# Editing a minibinder against a ThiJ/PfpI family protein

The starting design was an 83-residue minibinder that laid its first helix and first strand against a ThiJ/PfpI family protein from Staphylococcaceae. All structures and binding effects described here were computed, not measured, and may be mistaken.

Target: MTKIMIVNTSIDYFGNSEAPTGLWLSELVHFYDEFKNTNVKIDIFNITGGQTPIDPVSLNLLMLDKMTKMYYRNERFMDLLHYCQPIDQAQPENYDTIYFTGGHGVMYDFPENKYIQNAVNIIYNKGGIVSAVCHGIAALLNVIDTNGNYFLQNKKSLGFQILKKFWQDETV

Starting design: MSPALKILAAMILAAADAVDDDDDDDGDEKSVIVAFITPNHVLFLEVTFEGGGVKSIKPLESNSDNKDDAEDLLEELRRILSR

Predicted starting complex, target first:
């Protein structure tokens, strides 16, 4: 039985600005729905626990697709985001896959998180999948493997270039 | 379909909805980056979308030791997502 842990940012605003950020809701919903009615189990975490901030642009009801609207109105699903478990309470040995979602907020709470780094090593070393989309790649940049090398090794500069490009393409 | 392939496909489909939703952009290409790393594969993929569908999947970096396996995975992925 495949078990997936999803890790979302807990950051709700860019730095000291009033510009909101957070999870892009449809990004999570479409991933989660793909495993509906399967033997795959998904547990959702954020960094600090409690409410998962959702980017308000991602809640534009005029542009929100039908599936995401359905999940947004589903109280049981939304409770997974509102009462989310923190990453420091995860037991990564129980999962076969770790998936890091995006949003600019991750740049503030992913790169230096030691529980993320521990989870990546545990899952990778057991033959699991380490995955990220967009800014979520920030979770991998500072991971040191059990041999003392950067997890990305010679690909760390590519990962950094990708994040730098994506950050510069969005105006603050 | 292998579990790894299904997870990668799910990531790409989810990313399609995260791109800009401006109405003027319905015909425009949008792209996202996906990292997918196992002991057998180290993939950084640029996925391009057009009209709400996957247009292309381009590896930004591939491991030479796994070149044939990575290309087989990418070909299968393109088939699944092009429906």
């Amino acid at each position: 039985m495949t078990k997936i842990m999803i890790v979302n940012t807990s950051i709700d605003y860019f730095g000291n600005s009033e510009a909101p950020t957070g999870l892009w809701l449809s990004e999570l919903v479409h991933f989660y729905d793909e495993f509906k009615n399967t033997n795959v189990k998904i547990d959702i975490f954020n960094i600090t626990g409690g409410q998962t901030p959702i980017d308000p642009v991602s809640l534009n009801l005029l542009m929100l697709d039908k599936m995401t609207k359905m999940y947004y109105r589903n109280e049981r699903f939304m409770d997974l985001l509102h009462y989310c478990q923190p990453i420091d309470q995860a037991q990564p040995e129980n999962y076969d896959t770790i998936y890091f979602t995006g949003g600019h907020g991750v740049m503030y709470d992913f790169p230096e998180n030691k529980y993320i780094q521990n989870a990546v090593n545990i899952i990778y070393n057991k033959g699991g999948i380490v995955s990220a989309v967009c800014h979520g790649i920030a979770a991998l940049l500072n991971v040191i493997d059990t041999n003392g090398n950067y997890f990305l090794q010679n690909k760390k500069s590519l990962g950094f270039q990708i994040l730098k490009k994506f950050w510069q393409d969005e105006t603050v | 379909m292998s579990p790894a392939l299904k997870i990668l496909a799910a990531m790409i489909l989810a990313a399609a909805d995260a791109v800009d939703d401006d109405d003027d952009d319905d015909g425009d290409e949008k792209s996202v980056i996906v990292a997918f790393i196992t002991p057998n594969h180290v993939l950084f993929l640029e996925v391009t979308f057009e009209g709400g569908g996957v247009k292309s999947i381009k590896p930004l970096e591939s491991n030479s030791d796994n070149k044939d396996d990575a290309e087989d995975l990418l070909e299968e992925l393109r088939r699944i997502l092009s429906r």

The binder's helix rested on target H30, F31, E34 and F35. Its first strand made backbone hydrogen bonds with target V130, A132 and C134, while its second strand lay against target K155 and L158. Each variant was compared with the parent sequence, the best design up to that point.

## A10H/A14Y/D21M/P39E

Binder A10 touched target F31, E34 and F35, and A14 touched E27, H30 and F31. D21 grazed target M63, and P39 rested on Y124 and G127.

Together, these edits were expected to reduce affinity. Binder H10 hydrogen-bonded to target E34 but left both phenylalanines, and E39 barely reached the proline's partners. Y14 kept the alanine's contacts, and M21 met target L64. Lost packing may have outweighed the gains, though no edit was isolated.

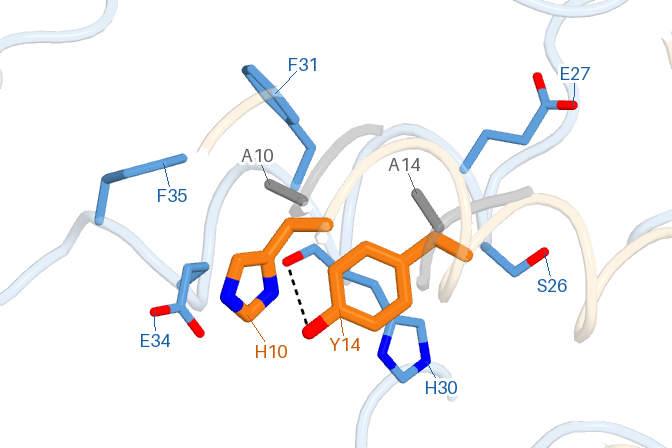
A14Y and A10H near target H30, F31, E34 and F35, with old side chains gray, new ones orange and target residues blue. In every panel, a dashed line is a polar contact in that particular model; the discussion ignores those that don't recur across predictions.

## I37E

Binder I37 packed against target Y124 and F151 and shared a backbone hydrogen bond with V130.

Glutamate was expected to reduce affinity sharply. No reliable pose emerged, probably because a charged carboxylate is costly to bury against aromatic rings.

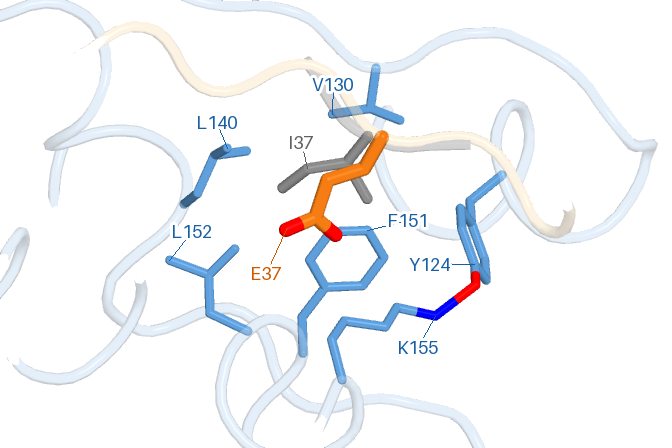
I37E beside target Y124, V130 and F151.

## M11Q

Binder M11 lay against target F31, Y99, S131 and A132.

This edit was expected to enhance affinity, and the variant became the parent sequence. Glutamine kept both aromatic contacts and added hydrogen bonds to target S131 and the A132 backbone. Its amide apparently satisfied polar groups that methionine had merely covered.

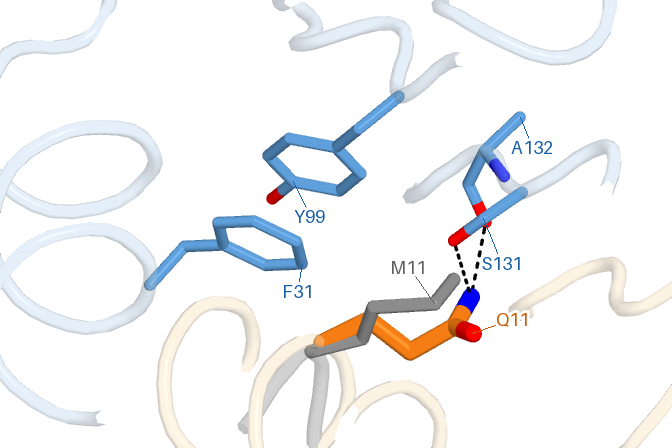
M11Q among target F31, Y99, S131 and A132.

## A35T

Binder A35 paired with the backbone of target A132 and touched I137.

Threonine was expected to leave affinity about the same and was not kept. It preserved the pairing and added packing on target A132, but binder Q11 lost its bond to target S131. Gains and losses may have cancelled.

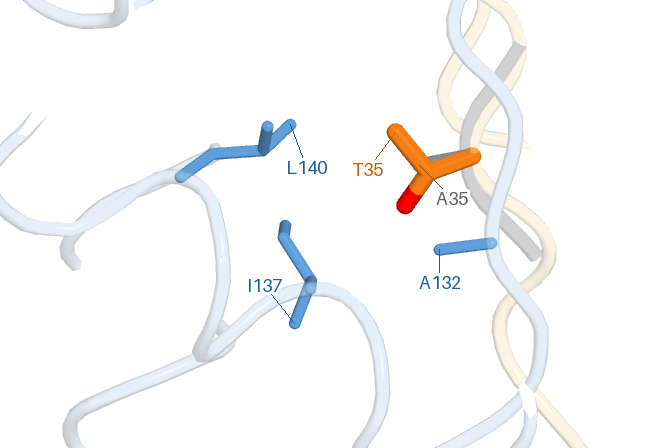
A35T near target A132, I137 and L140.

## Q11E/A14L/D17S/D22N

Binder Q11 bonded to target S131 and A132, A14 sat against E27, H30 and F31, and D17 bonded to H30. Binder D22 had no stable contact.

A large reduction in affinity was expected, and the model found no dependable pose. Glutamate lacks glutamine's hydrogen-bond donor, and leucine may have crowded the target helix, but the causes could not be separated.

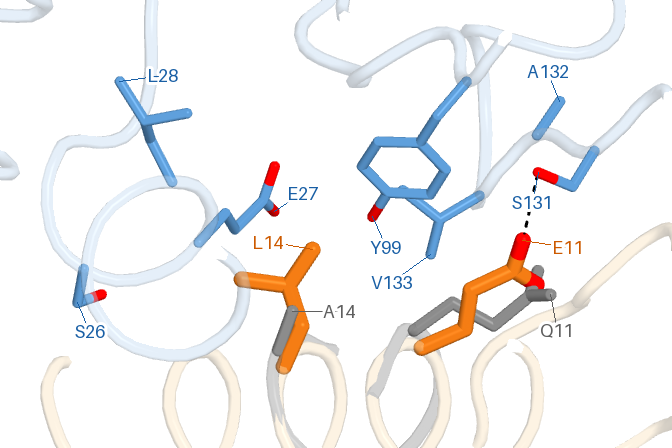
A14L and Q11E near target E27, Y99, S131 and A132.

## P39F

Binder P39, in a loop, rested on target Y124 and G127.

Little change in affinity was expected, so proline stayed. Phenylalanine kept both contacts and also reached target N125, suggesting that this site had room for bulk but did not reward it.

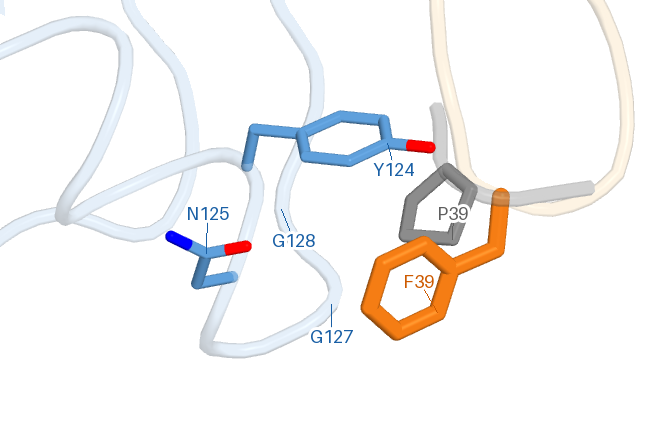
P39F beside target Y124, N125 and G127.

## I7V/D21Q/I33V/S62T

Binder I7 nestled among target I4, F31, F35, T97 and I129. D21 touched target W24, I33 paired with C134 and packed on I137 and I162, and S62 brushed K155.

The variant was expected to match the parent sequence in affinity and was set aside. Binder V7 lost target I4 and F35, Q21 only grazed M63, and V33 and T62 kept their predecessors' contacts. Slightly smaller branched side chains thus seemed tolerable at positions 7 and 33.

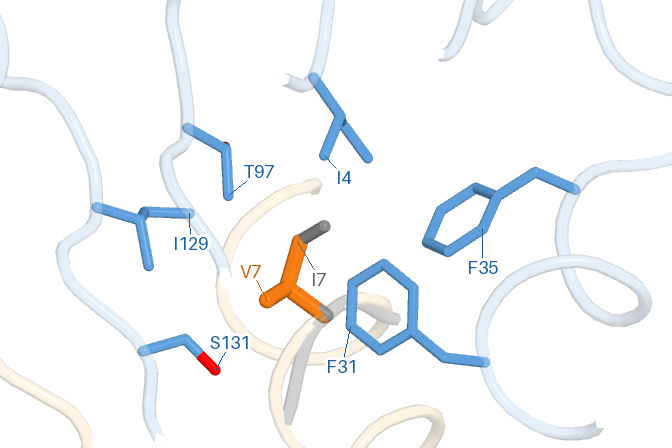
I7V among target I4, F31, F35, T97 and I129.

## L60I

Binder L60, a loop residue, lightly touched target L158 and I162.

Isoleucine was expected to reduce affinity. It packed more fully on both residues, so the contacts did not explain the result. Branching next to the backbone may have suited the loop poorly.

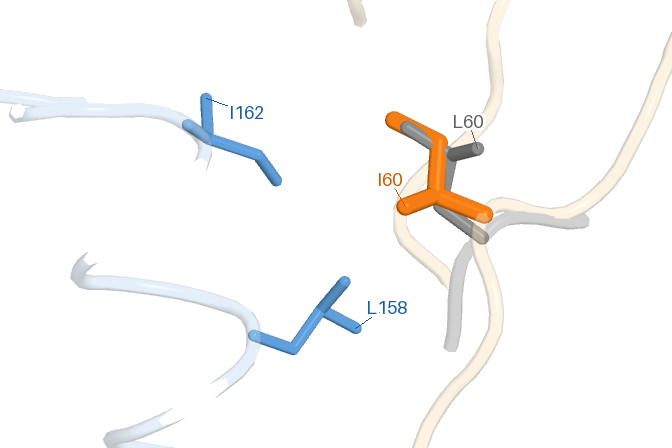
L60I beside target L158 and I162.

## A14I/A15R/E46D/S62V

Binder A14 packed on target E27, H30 and F31, while A15 grazed V133 and S62 grazed K155. Binder E46 made no lasting contact.

This combination was expected to reduce affinity. Binder I14 traded target F31 for V133, R15 barely met H30, and D46 and V62 held no steady contacts. Binder E61 gained a salt bridge with target K155, but Q11 lost its bond to S131. The added bulk may have unsettled the helix.

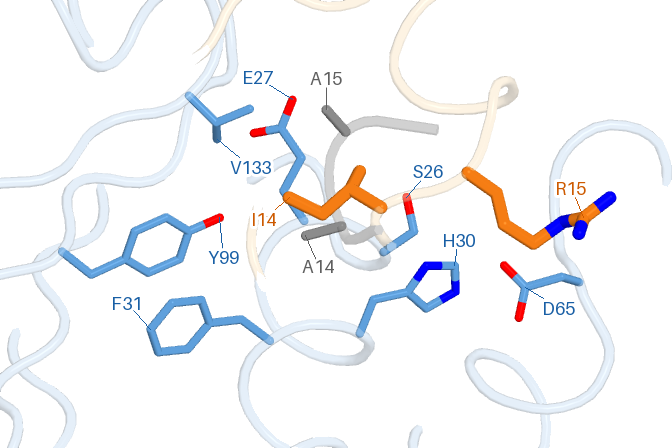
A14I and A15R near target E27, H30, F31 and V133.

## A18K

Binder A18, late in the first helix, packed on target E27.

Lysine was expected to enhance affinity and was carried forward. It only brushed target S26, so direct contacts offered little explanation. A positive charge near target E27, beside the binder's own run of aspartates, may have improved the local electrostatics.

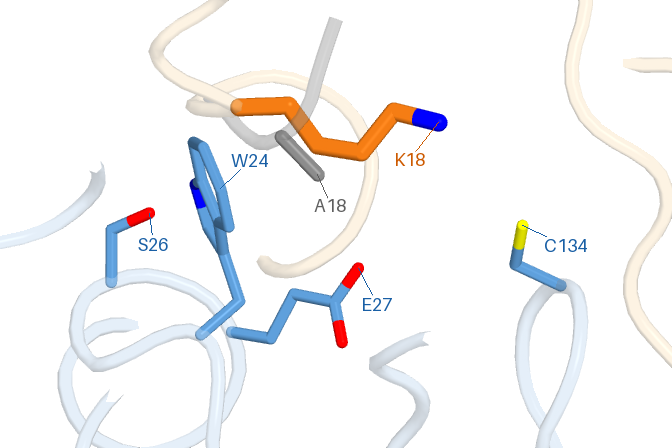
A18K near target W24, S26 and E27.

## D21Q

In the new parent sequence, binder D21 had no steady contact with the target.

On its own, glutamine was expected to reduce affinity. It hydrogen-bonded to target S26 and packed on M63 and L64, and these added contacts left the decline unexplained.

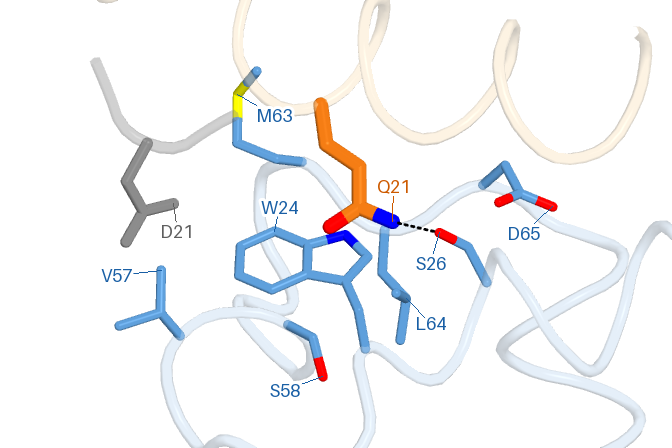
D21Q near target S26, M63 and L64, with the old binder laid onto the new pose.

## I37E

Binder I37 still packed on target Y124 and F151 and paired with V130.

Here too, glutamate was expected to reduce affinity greatly. Again there was no credible pose, suggesting that the improved helix could not offset a charge on this aromatic patch.

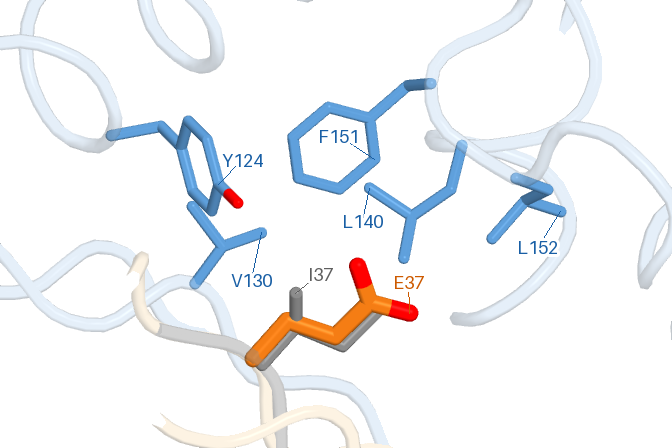
I37E near target Y124, V130, L140 and F151.

## P3L/D17A/D21Q/P39K

Binder P3 grazed target T2, and P39 rested on Y124 and G127. Binder D17 and D21 now had no stable partners.

These edits were expected to enhance affinity, and all entered the parent sequence. Binder L3 packed on target T2 and I129, A17 touched H30, and K39 bonded to the N125 backbone. Q21 hydrogen-bonded to target W24, S26 and the S58 backbone, while K18 gained packing on W24.

Because D21Q alone had been unfavorable, its value probably depended on the accompanying edits, or they outweighed its cost. No single edit could take the credit.

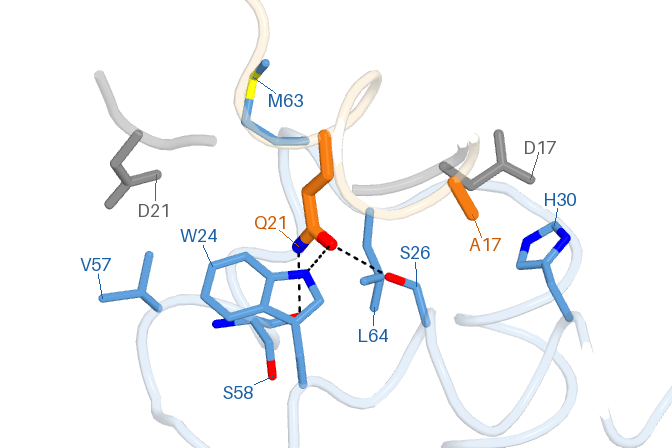
D21Q and D17A near target W24, S26, H30 and S58, with the old binder laid onto the new pose.

## K6E/I7Y/V32I/I37H

Binder K6 bonded to the target E34 backbone and packed on F35, and I7 occupied the largely nonpolar site around F31. V32 touched target C134, and I37 lay against Y124 and F151.

Affinity was expected to fall steeply. Binder E6 lost the bond and brought negative charge near target E34. Y7 bonded to target S131 and the I98 backbone but left F35, while I32 and H37 kept the earlier contacts. Charge repulsion and polar groups in nonpolar sites were both plausible causes.

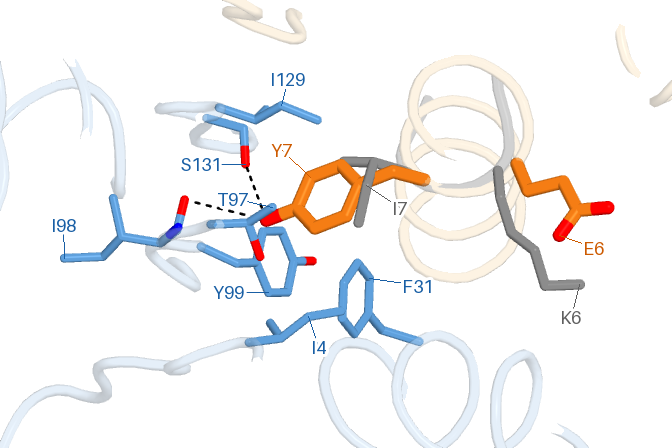
I7Y and K6E near target F31, T97, I98 and S131.

## L3F/I7K/Q11M/A17L

All four positions lay along the binder's first helix. L3 touched target T2 and I129, I7 sat by F31 and F35, Q11 bonded to S131 and A132, and A17 met H30.

The variant was expected to reduce affinity severely. Binder F3, K7 and L17 held no stable contacts, and M11 touched target F35 instead, suggesting a displaced helix. Methionine had fitted in the starting design, making the charge at position 7 a likelier, though unproven, cause.

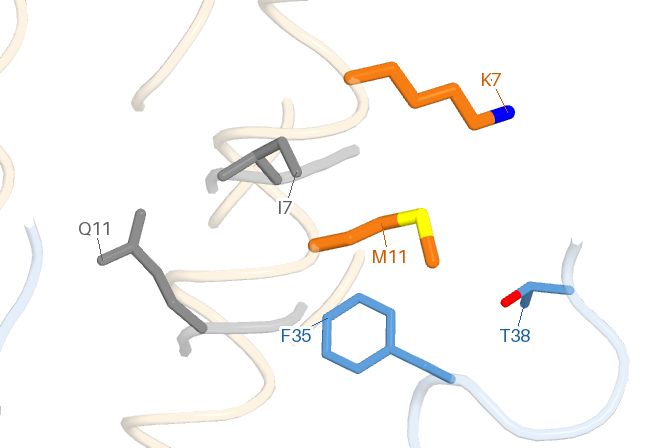
I7K and Q11M with target F35 and T38, the old binder laid onto the new pose.

## A35V

Binder A35 still paired with target A132 and touched I137.

Valine was expected to leave affinity essentially unchanged, and alanine was retained. Both contacts survived, as they had with threonine, suggesting that backbone pairing mattered more here than the choice of small side chain.

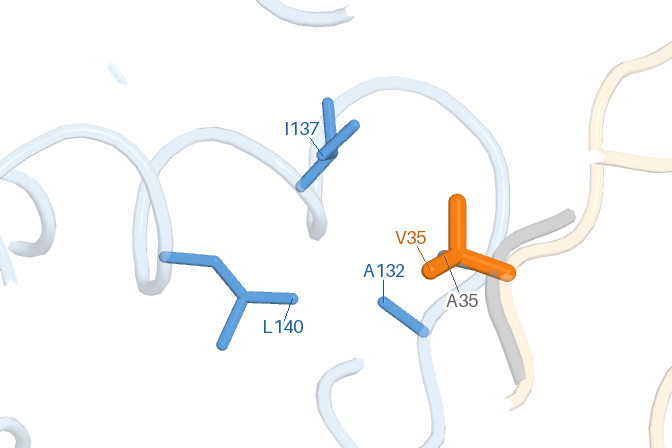
A35V beside target A132, I137 and L140.

## What the target wants from a binder

The best design carried P3L/M11Q/D17A/A18K/D21Q/P39K. It had a confidently modelled interface and was expected to bind far more strongly than the starting design.

Final design: MSLALKILAAQILAAAAKVDQDDDDDGDEKSVIVAFITKNHVLFLEVTFEGGGVKSIKPLESNSDNKDDAEDLLEELRRILSR

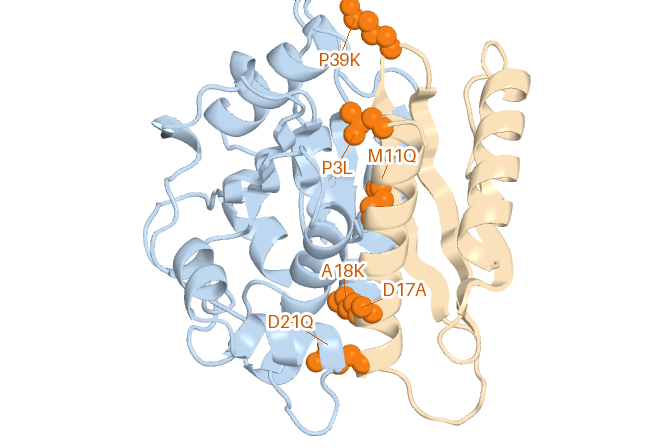
The final complex, with the target pale blue, the binder pale orange and side chains that differ from the start as orange spheres.

On the binder's helix, the predictions favored an aliphatic residue at position 7 beside target F31, glutamine at 11 to bond with target S131 and A132, and lysine at 18 near target E27. Alanines at 10 and 14 appeared to suit the close approach to the target helix, although larger residues were tried only in combinations. L3, A17, Q21 and K39 were supported only as a group.

On the binder's strand, the predictions favored backbone pairing through positions 33, 35 and 37, with a branched nonpolar residue at 33, a small one at 35 and isoleucine at 37 against target Y124 and F151. In the loop facing target L158, leucine was preferred to isoleucine at 60.

The clearest thing to avoid was glutamate at binder position 37. Variants with tyrosine or lysine at 7, or glutamate at 6 or 11, also fared badly, though always alongside other edits. Added contacts alone were an unreliable guide to predicted affinity.